A tyrosine stands out among the arginines on one helical face of a YerC/YecD family TrpR-related protein from Lysobacter niastensis, the target here. The binder is a helical miniprotein of 88 residues. Every structure and binding effect below is predicted by computation, and none is measured.

Target sequence: MKRRAQEVDAAEDPMGSLAAAFAGLRSTAQIKAFLEDLCTPAELESMTDRWRVVPLLAEGVPYREIHERTAVSVTTIGRVARTLERGAGGYAAAMARHTKRSR

Starting binder: SDSEEEDDAIVEILEKELEKEEKKFKKLSEKKNDPELKKLLKYLFDEMYRYLAMAVREDDEEERERYLEMALIILKIIKKIIEIAENQ

Backbone model:
Amino acid sequence: MKRRAQEVDAAEDPMGSLAAAFAGLRSTAQIKAFLEDLCTPAELESMTDRWRVVPLLAEGVPYREIHERTAVSVTTIGRVARTLERGAGGYAAAMARHTKRSR
Amino acid sequence: SDSEEEDDAIVEILEKELEKEEKKFKKLSEKKNDPELKKLLKYLFDEMYRYLAMAVREDDEEERERYLEMALIILKIIKKIIEIAENQ
């Protein structure tokens, strides 16, 4: 029996439904627009701060240097490091695409 | 969870204390050129920051407490070194 697309409906799986919306977007511009509609400016700043830290940690940049370069607090840096180590793997997946693109 | 929230609050306090000491040293360095002192304090600032980040990163409560204790020890050393340098 096939699973239907409606099983990722917001009423049954709100996180899955949100992820499916992202997966349906085709460009950086569309993703940026969706994030801007979805989030407050403070939420965007928090998310972009966390993402800025990810590749720096992967490169082995010392924690204080990361703070100096990004102005991101040590608490946020430590939480990102913890998530890279013990999280869902989303940072690692996104970083693999980031590294390929930025090279 | 409650313990982790308390530890994160301690980390925030210690980071602010570290920033105060960094500002003091910046002002001192504008008046006094001491390359060996600068090297020592840079090392201590880097190490304290590292222990703070490790405390936030650590899942184990006992290890997290140990990292916080190390950060506090380093902060005390930094404060003493700067106090001595300010009196010279």
């Amino acid at each position: 029996m096939k699973r239907r697309a409606q099983e990722v409906d917001a009423a049954e799986d709100p996180m899955g439904s949100l992820a499916a919306a992202f997966a349906g977007l085709r460009s950086t511009a569309q993703i940026k627009a969706f994030l801007e509609d979805l989030c407050t400016p403070a939420e965007l700043e928090s998310m972009t701060d966390r993402w800025r830290v990810v590749p720096l940690l992967a490169e082995g940049v010392p924690y204080r240097e990361i703070h100096e370069r990004t102005a991101v607090s040590v608490t946020t840096i430590g939480r990102v490091a913890r998530t890279l180590e013990r999280g869902a793997g989303g940072y690692a997946a996104a970083m693999a695409r980031h590294t390929k693109r930025s090279r | 969870s409650d313990s982790e929230e308390e530890d994160d609050a301690i980390v925030e306090i210690l980071e602010k204390e570290l920033e105060k000491e960094e500002k003091k040293f910046k002002k001192l360095s504008e008046k006094k050129n001491d390359p060996e002192l600068k090297k020592l304090l840079k090392y201590l600032f880097d190490e304290m920051y590292r222990y703070l980040a490790m405390a936030v990163r650590e899942d184990d409560e006992e290890e997290r407490e140990r990292y916080l204790e190390m950060a506090l020890i380093i902060l005390k050393i930094i404060k003493k070194i700067i106090e001595i340098a300010e009196n010279q």

That tyrosine is the target's Y63, and the arginines include R64, R79, R82 and R86. Each mutant edits the binder and is compared with the baseline, the best design so far.

Q: What does V11K/E19M do on the binder's first helix, where V11 grazes target V74 and T75 and E19 grazes target H67?

A: It underperforms in silico. M19 packs against H67, but K11 finds no steady partner and binder E4 loses its salt bridge to target R82. Lysine may be unwelcome near this positively charged face.

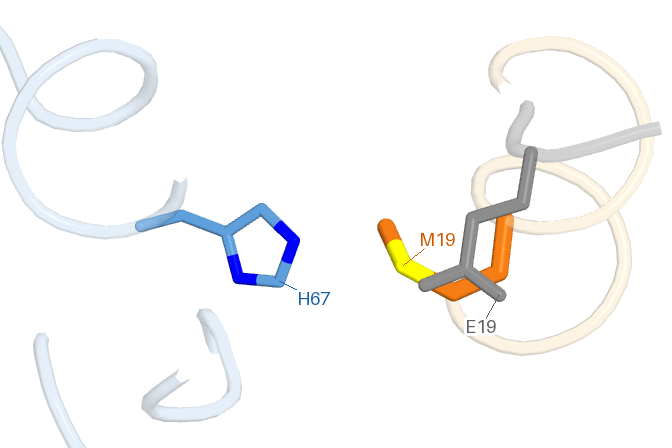
E19M beside target H67, with the old side chain gray, the new one orange and target residues blue. Only one of the repeated predictions is pictured each time, with dashes for its possible hydrogen bonds; the text counts only contacts that most of the models share.

Q: How does V11F fare, replacing the valine that brushes target V74 and T75?

A: It is expected to hurt. The ring only skims T75, and the E4 salt bridge is again lost. The extra bulk apparently finds nothing to fill.

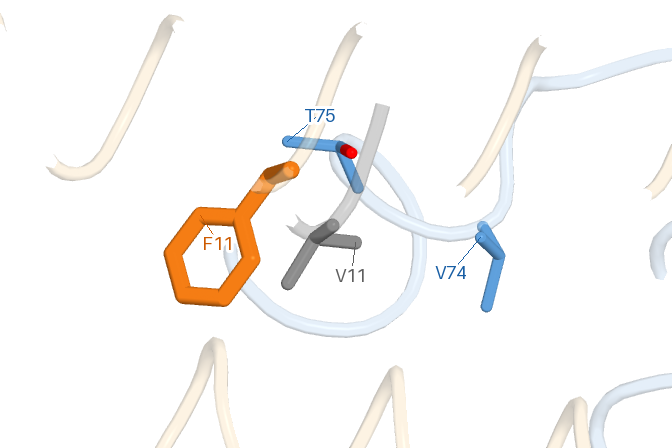
V11F with target V74 and T75.

Q: What about A53L, where a second-helix alanine rests on target Y63?

A: The mutant is far inferior by the score. No reliable bound arrangement emerges, perhaps because leucine reaches too far for the space.

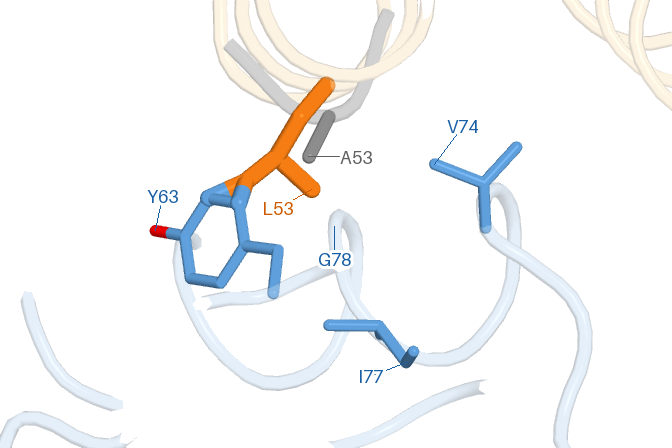
A53L with target Y63, V74, I77 and G78.

Q: What happens with M54I, at a methionine on the fringe of target Y63?

A: This edit underperforms in silico. I54 has no lasting target contact, though so small a loss hardly explains the result.

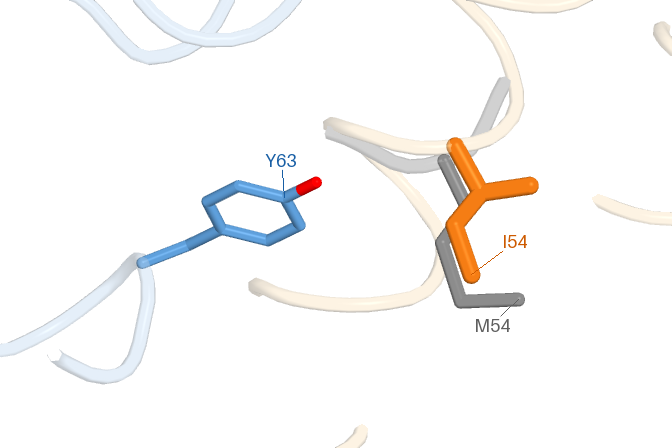
M54I beside target Y63.

Q: What comes of K42E/D59E? K42 barely reaches target R64, while the loop residue D59 pairs with target R82 and R86 and lies against R86.

A: The pair outperforms the baseline in silico and replaces it. E42 forms a salt bridge with R64, and the longer E59 both packs and pairs with its two arginines. Better charge matching is the likely reason, though neither edit is tested alone.

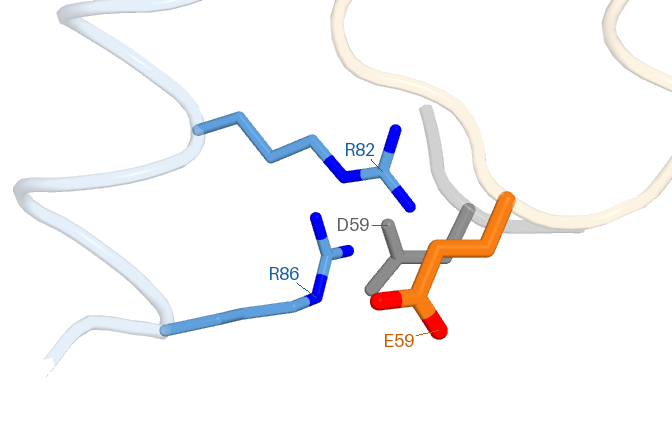
D59E with target R82 and R86.

Q: How about Y49E, at a tyrosine that lies across target R64, H67 and V74 and hydrogen-bonds to H67?

A: It is expected to hurt badly. The complex cannot be modelled with confidence. Even beside an arginine, negative charge seems a poor substitute for a broad aromatic surface.

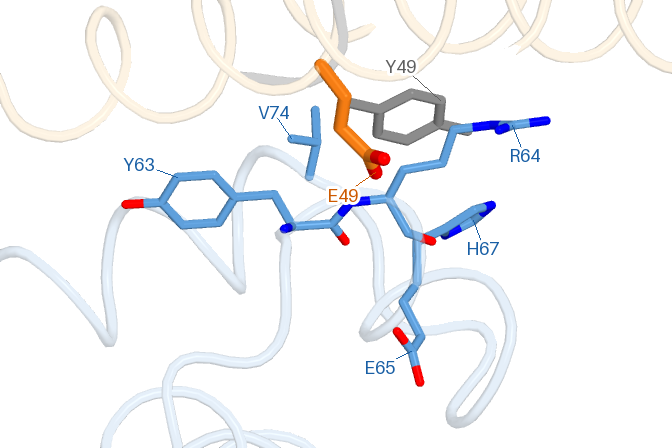
Y49E, laid onto the earlier design's pose, with target Y63, R64, E65, H67 and V74.

Q: What does A53V do at the alanine against target Y63?

A: Valine is superior by the score and joins the baseline. It keeps Y63 and adds target V74 and I77. The space appears to hold a short, branched side chain, which fills more than alanine without leucine's length.

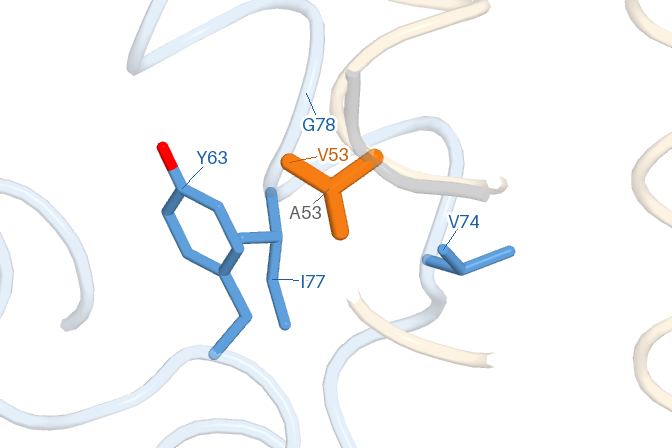
A53V with target Y63, V74, I77 and G78.

Q: And E12R/E22S/L52F? E12 leans on target T75, E22 pairs with target R64 near the like-charged E68, and L52 grazes target V74.

A: Together they underperform in silico. F52 packs on V74 and T75, but R12 and S22 lose touch with the target. Binder E42 also releases R64, and V53 leaves V74 and I77. These losses probably outweigh the ring's gain.

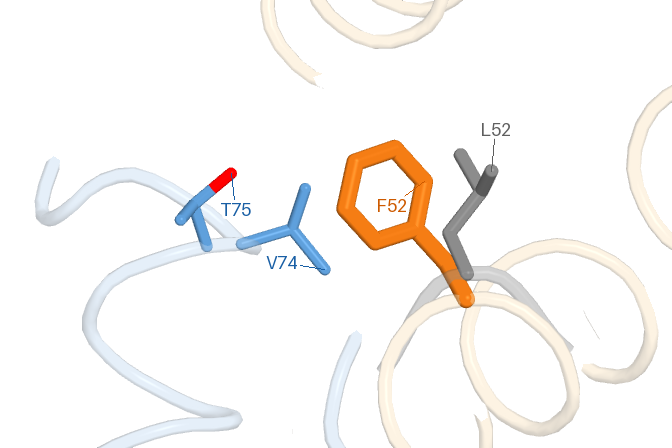
L52F with target V74 and T75.

Q: What follows from F45Y/V56Q, where F45 lies on target R64 and V56 sits against target T75, G78 and R79?

A: The result is far inferior by the score. Y45 keeps its contact, while Q56 no longer packs on R79. A polar side chain may suit the surface around G78 poorly, but the added hydroxyl at 45 could share the blame.

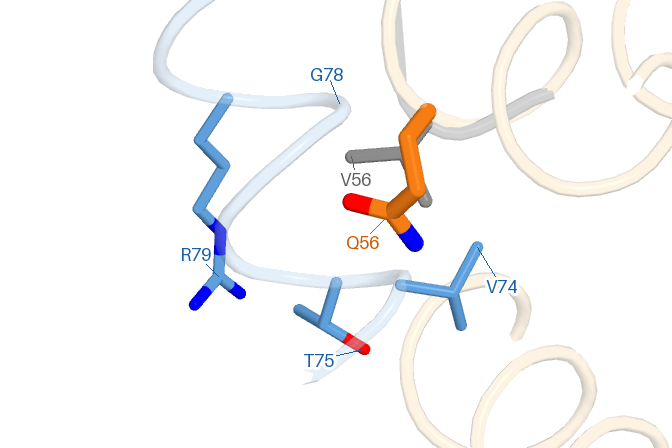
V56Q with target V74, T75, G78 and R79.

Q: How does E4I/E12L/E15K fare? E4 pairs with target R82, E12 touches target T75, and E15 packs on target V74 and hydrogen-bonds to its backbone.

A: It underperforms by a wide margin in silico. L12 stays on T75 and K15 lies against H67 and V74, but the salt bridge and backbone hydrogen bond are gone. Removing three acids and adding a lysine likely clashes with the site's positive charge.

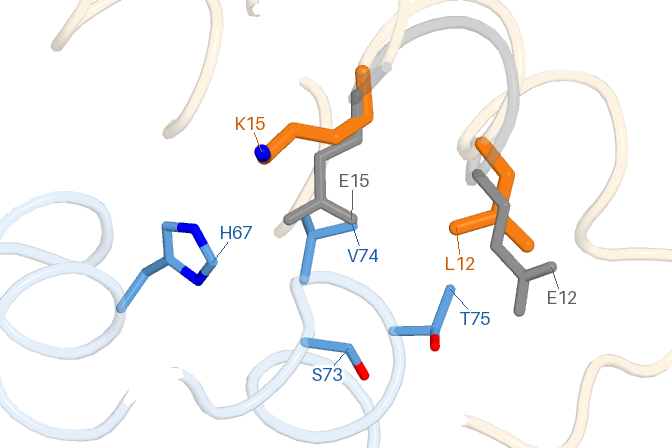
E15K and E12L with target H67, S73, V74 and T75.

Q: What of E15K/F45E/V56M, which alters residues touching target V74, R64 and the T75/G78/R79 patch, respectively?

A: The trio is expected to hurt greatly. E45 gains a salt bridge to R64, K15 a hydrogen bond to H67, and M56 backbone hydrogen bonds with R79 and R82. Yet the bond to V74's backbone and the packing on R79 vanish, and binder V11 and E12 leave T75. New polar contacts apparently cannot make up for a poorer fit.

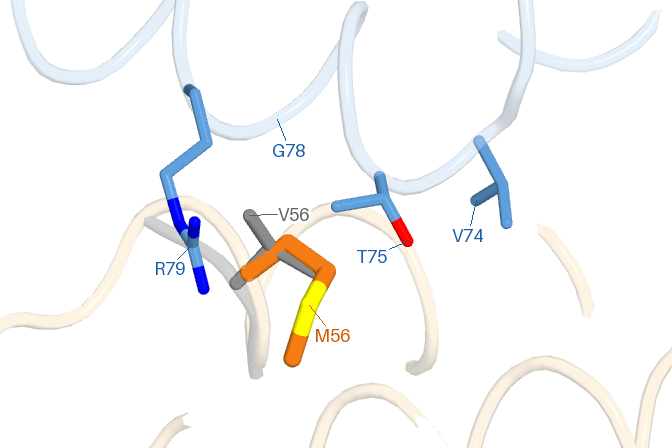
V56M with target V74, T75, G78 and R79.

Q: What does D8I do at an aspartate paired with target R79?

A: It is about level by the score, so the baseline stands. I8 only brushes T75 and R79, which suggests this salt bridge is dispensable.

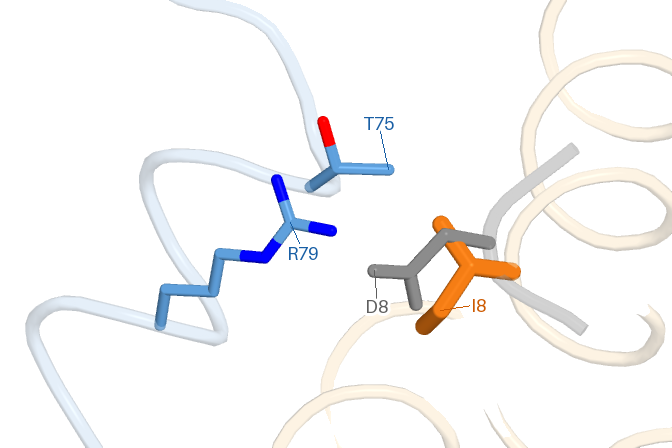
D8I with target T75 and R79.

Q: What about E15D/E19V/V53A? E15 binds the backbone of target V74, E19 skims target H67, and V53 touches target Y63, V74 and I77.

A: This mutant is inferior by the score. D15 shifts its hydrogen bonding to T75, V19 has no steady contact, and A53 retains only Y63. Giving up valine's earlier gain plausibly contributes.

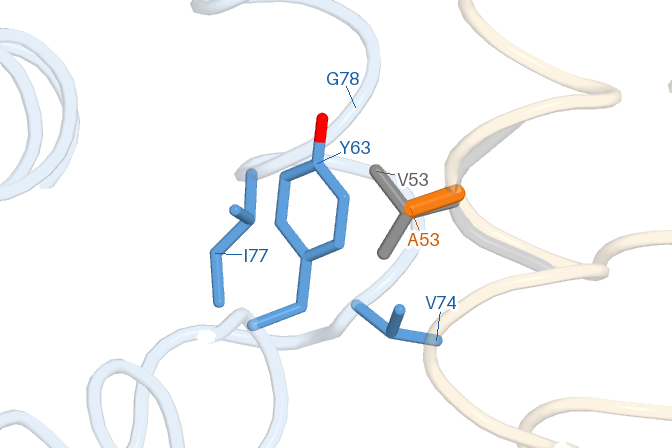
V53A with target Y63, V74, I77 and G78.

Q: What happens with E65R, at a glutamate on the binder's third helix with no steady target partner?

A: It is expected to make little difference and is not kept. Arginine finds no partner either, so charge here seems unimportant.

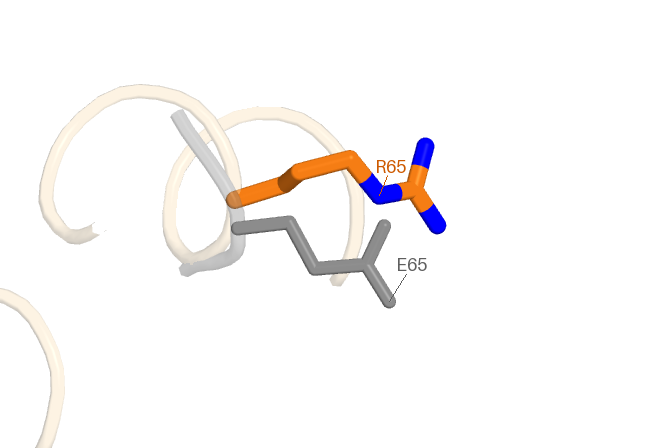
E65R on the binder, with no target residue near enough to draw.

Q: How does E4Y/E22I fare, replacing acids paired with target R82 and R64?

A: In silico, it underperforms. Y4 packs on R82 and I22 just reaches R64, seemingly too little to replace two salt bridges.

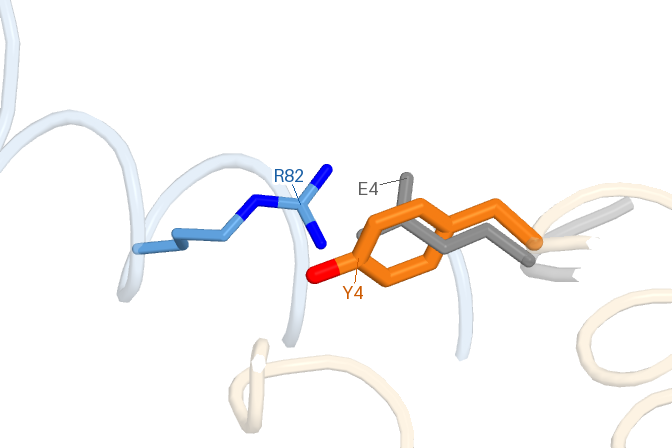
E4Y beside target R82.

Q: And E42F/V56L/E59D? E42 pairs with target R64, V56 sits on target T75, G78 and R79, and E59 packs on target R82 and R86, pairing with R82.

A: The combination is expected to hurt. F42 merely grazes R64, L56 trades R79 for V74, and D59 makes salt bridges but loses the packing. Undoing the earlier gain at 42 and 59 may account for part of this.

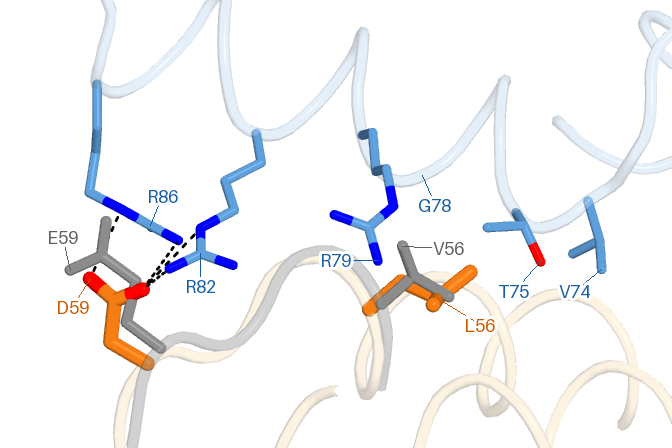
V56L and E59D with target V74, T75, G78, R79, R82 and R86.

Q: What comes of R50Y/L52M/R57A? R50 lies on target Y63 and L52 grazes target V74. R57 hydrogen-bonds to target Y63 and, through a backbone bond, R86, packs on G78 and A81, and pairs with E85.

A: The mutant outperforms in silico and becomes the baseline. Y50 packs on Y63, M52 on V74, and A57 on G78 and R82. Shedding two positive charges near the target's arginines may repay the lost polar bonds, though no single edit can be credited.

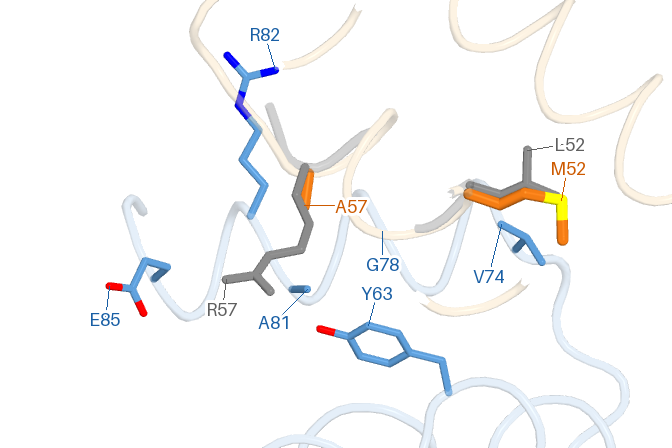
R57A and L52M with target Y63, V74, G78, A81, R82 and E85.

Q: What does Y49W/V56M do, with Y49 spanning target Y63, R64, H67 and V74, and V56 against target T75, G78 and R79?

A: By the score, it is inferior. W49 keeps the same partners, but M56 loses R79, and binder V11 and E12 come off T75. The larger side chains may nudge the first helix away.

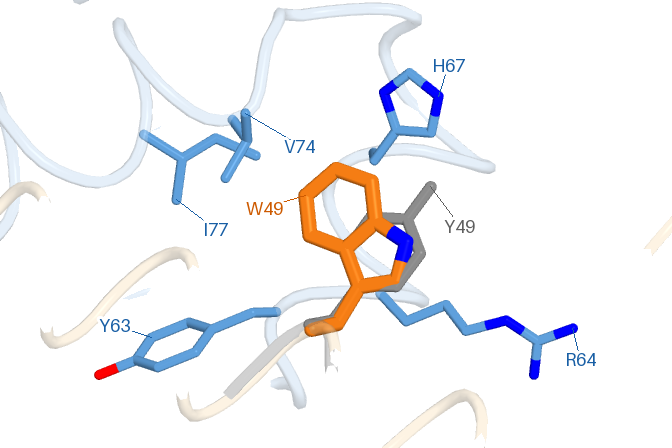
Y49W with target Y63, R64, H67, V74 and I77.

The best design carries K42E/R50Y/L52M/A53V/R57A/D59E. It far outperforms the start in silico, and its interface is modelled with confidence.

Final binder: SDSEEEDDAIVEILEKELEKEEKKFKKLSEKKNDPELKKLLEYLFDEMYYYMVMAVAEEDEEERERYLEMALIILKIIKKIIEIAENQ

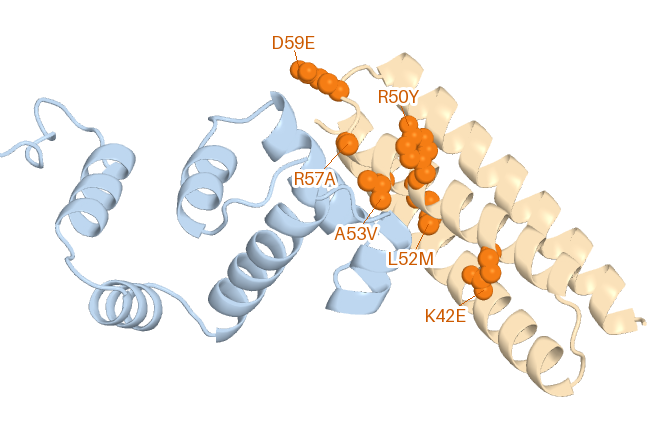
The final complex, with the target pale blue, the binder pale orange and side chains that differ from the start as orange spheres.

For this target, the predictions favor a closely fitted hydrophobic center on the binder's second helix. Aromatic Y49 covers target Y63, R64, H67 and V74, flanked by F45, Y50 and M52. Compact valines suit position 53, against target Y63 and I77, and position 56, over target G78. Position 57 accepts a small alanine.

Around that center they favor acids: binder E22, E42 and D46 at target R64, E4 at R82, E59 at R82 and R86, and E15 at the backbone of V74. They argue against an acid at 49, leucine at 53 and extra bulk at 11. Longer side chains at 56, lysine at 15 and the removal of several acids at once also look unfavorable, although those appear only in combined edits.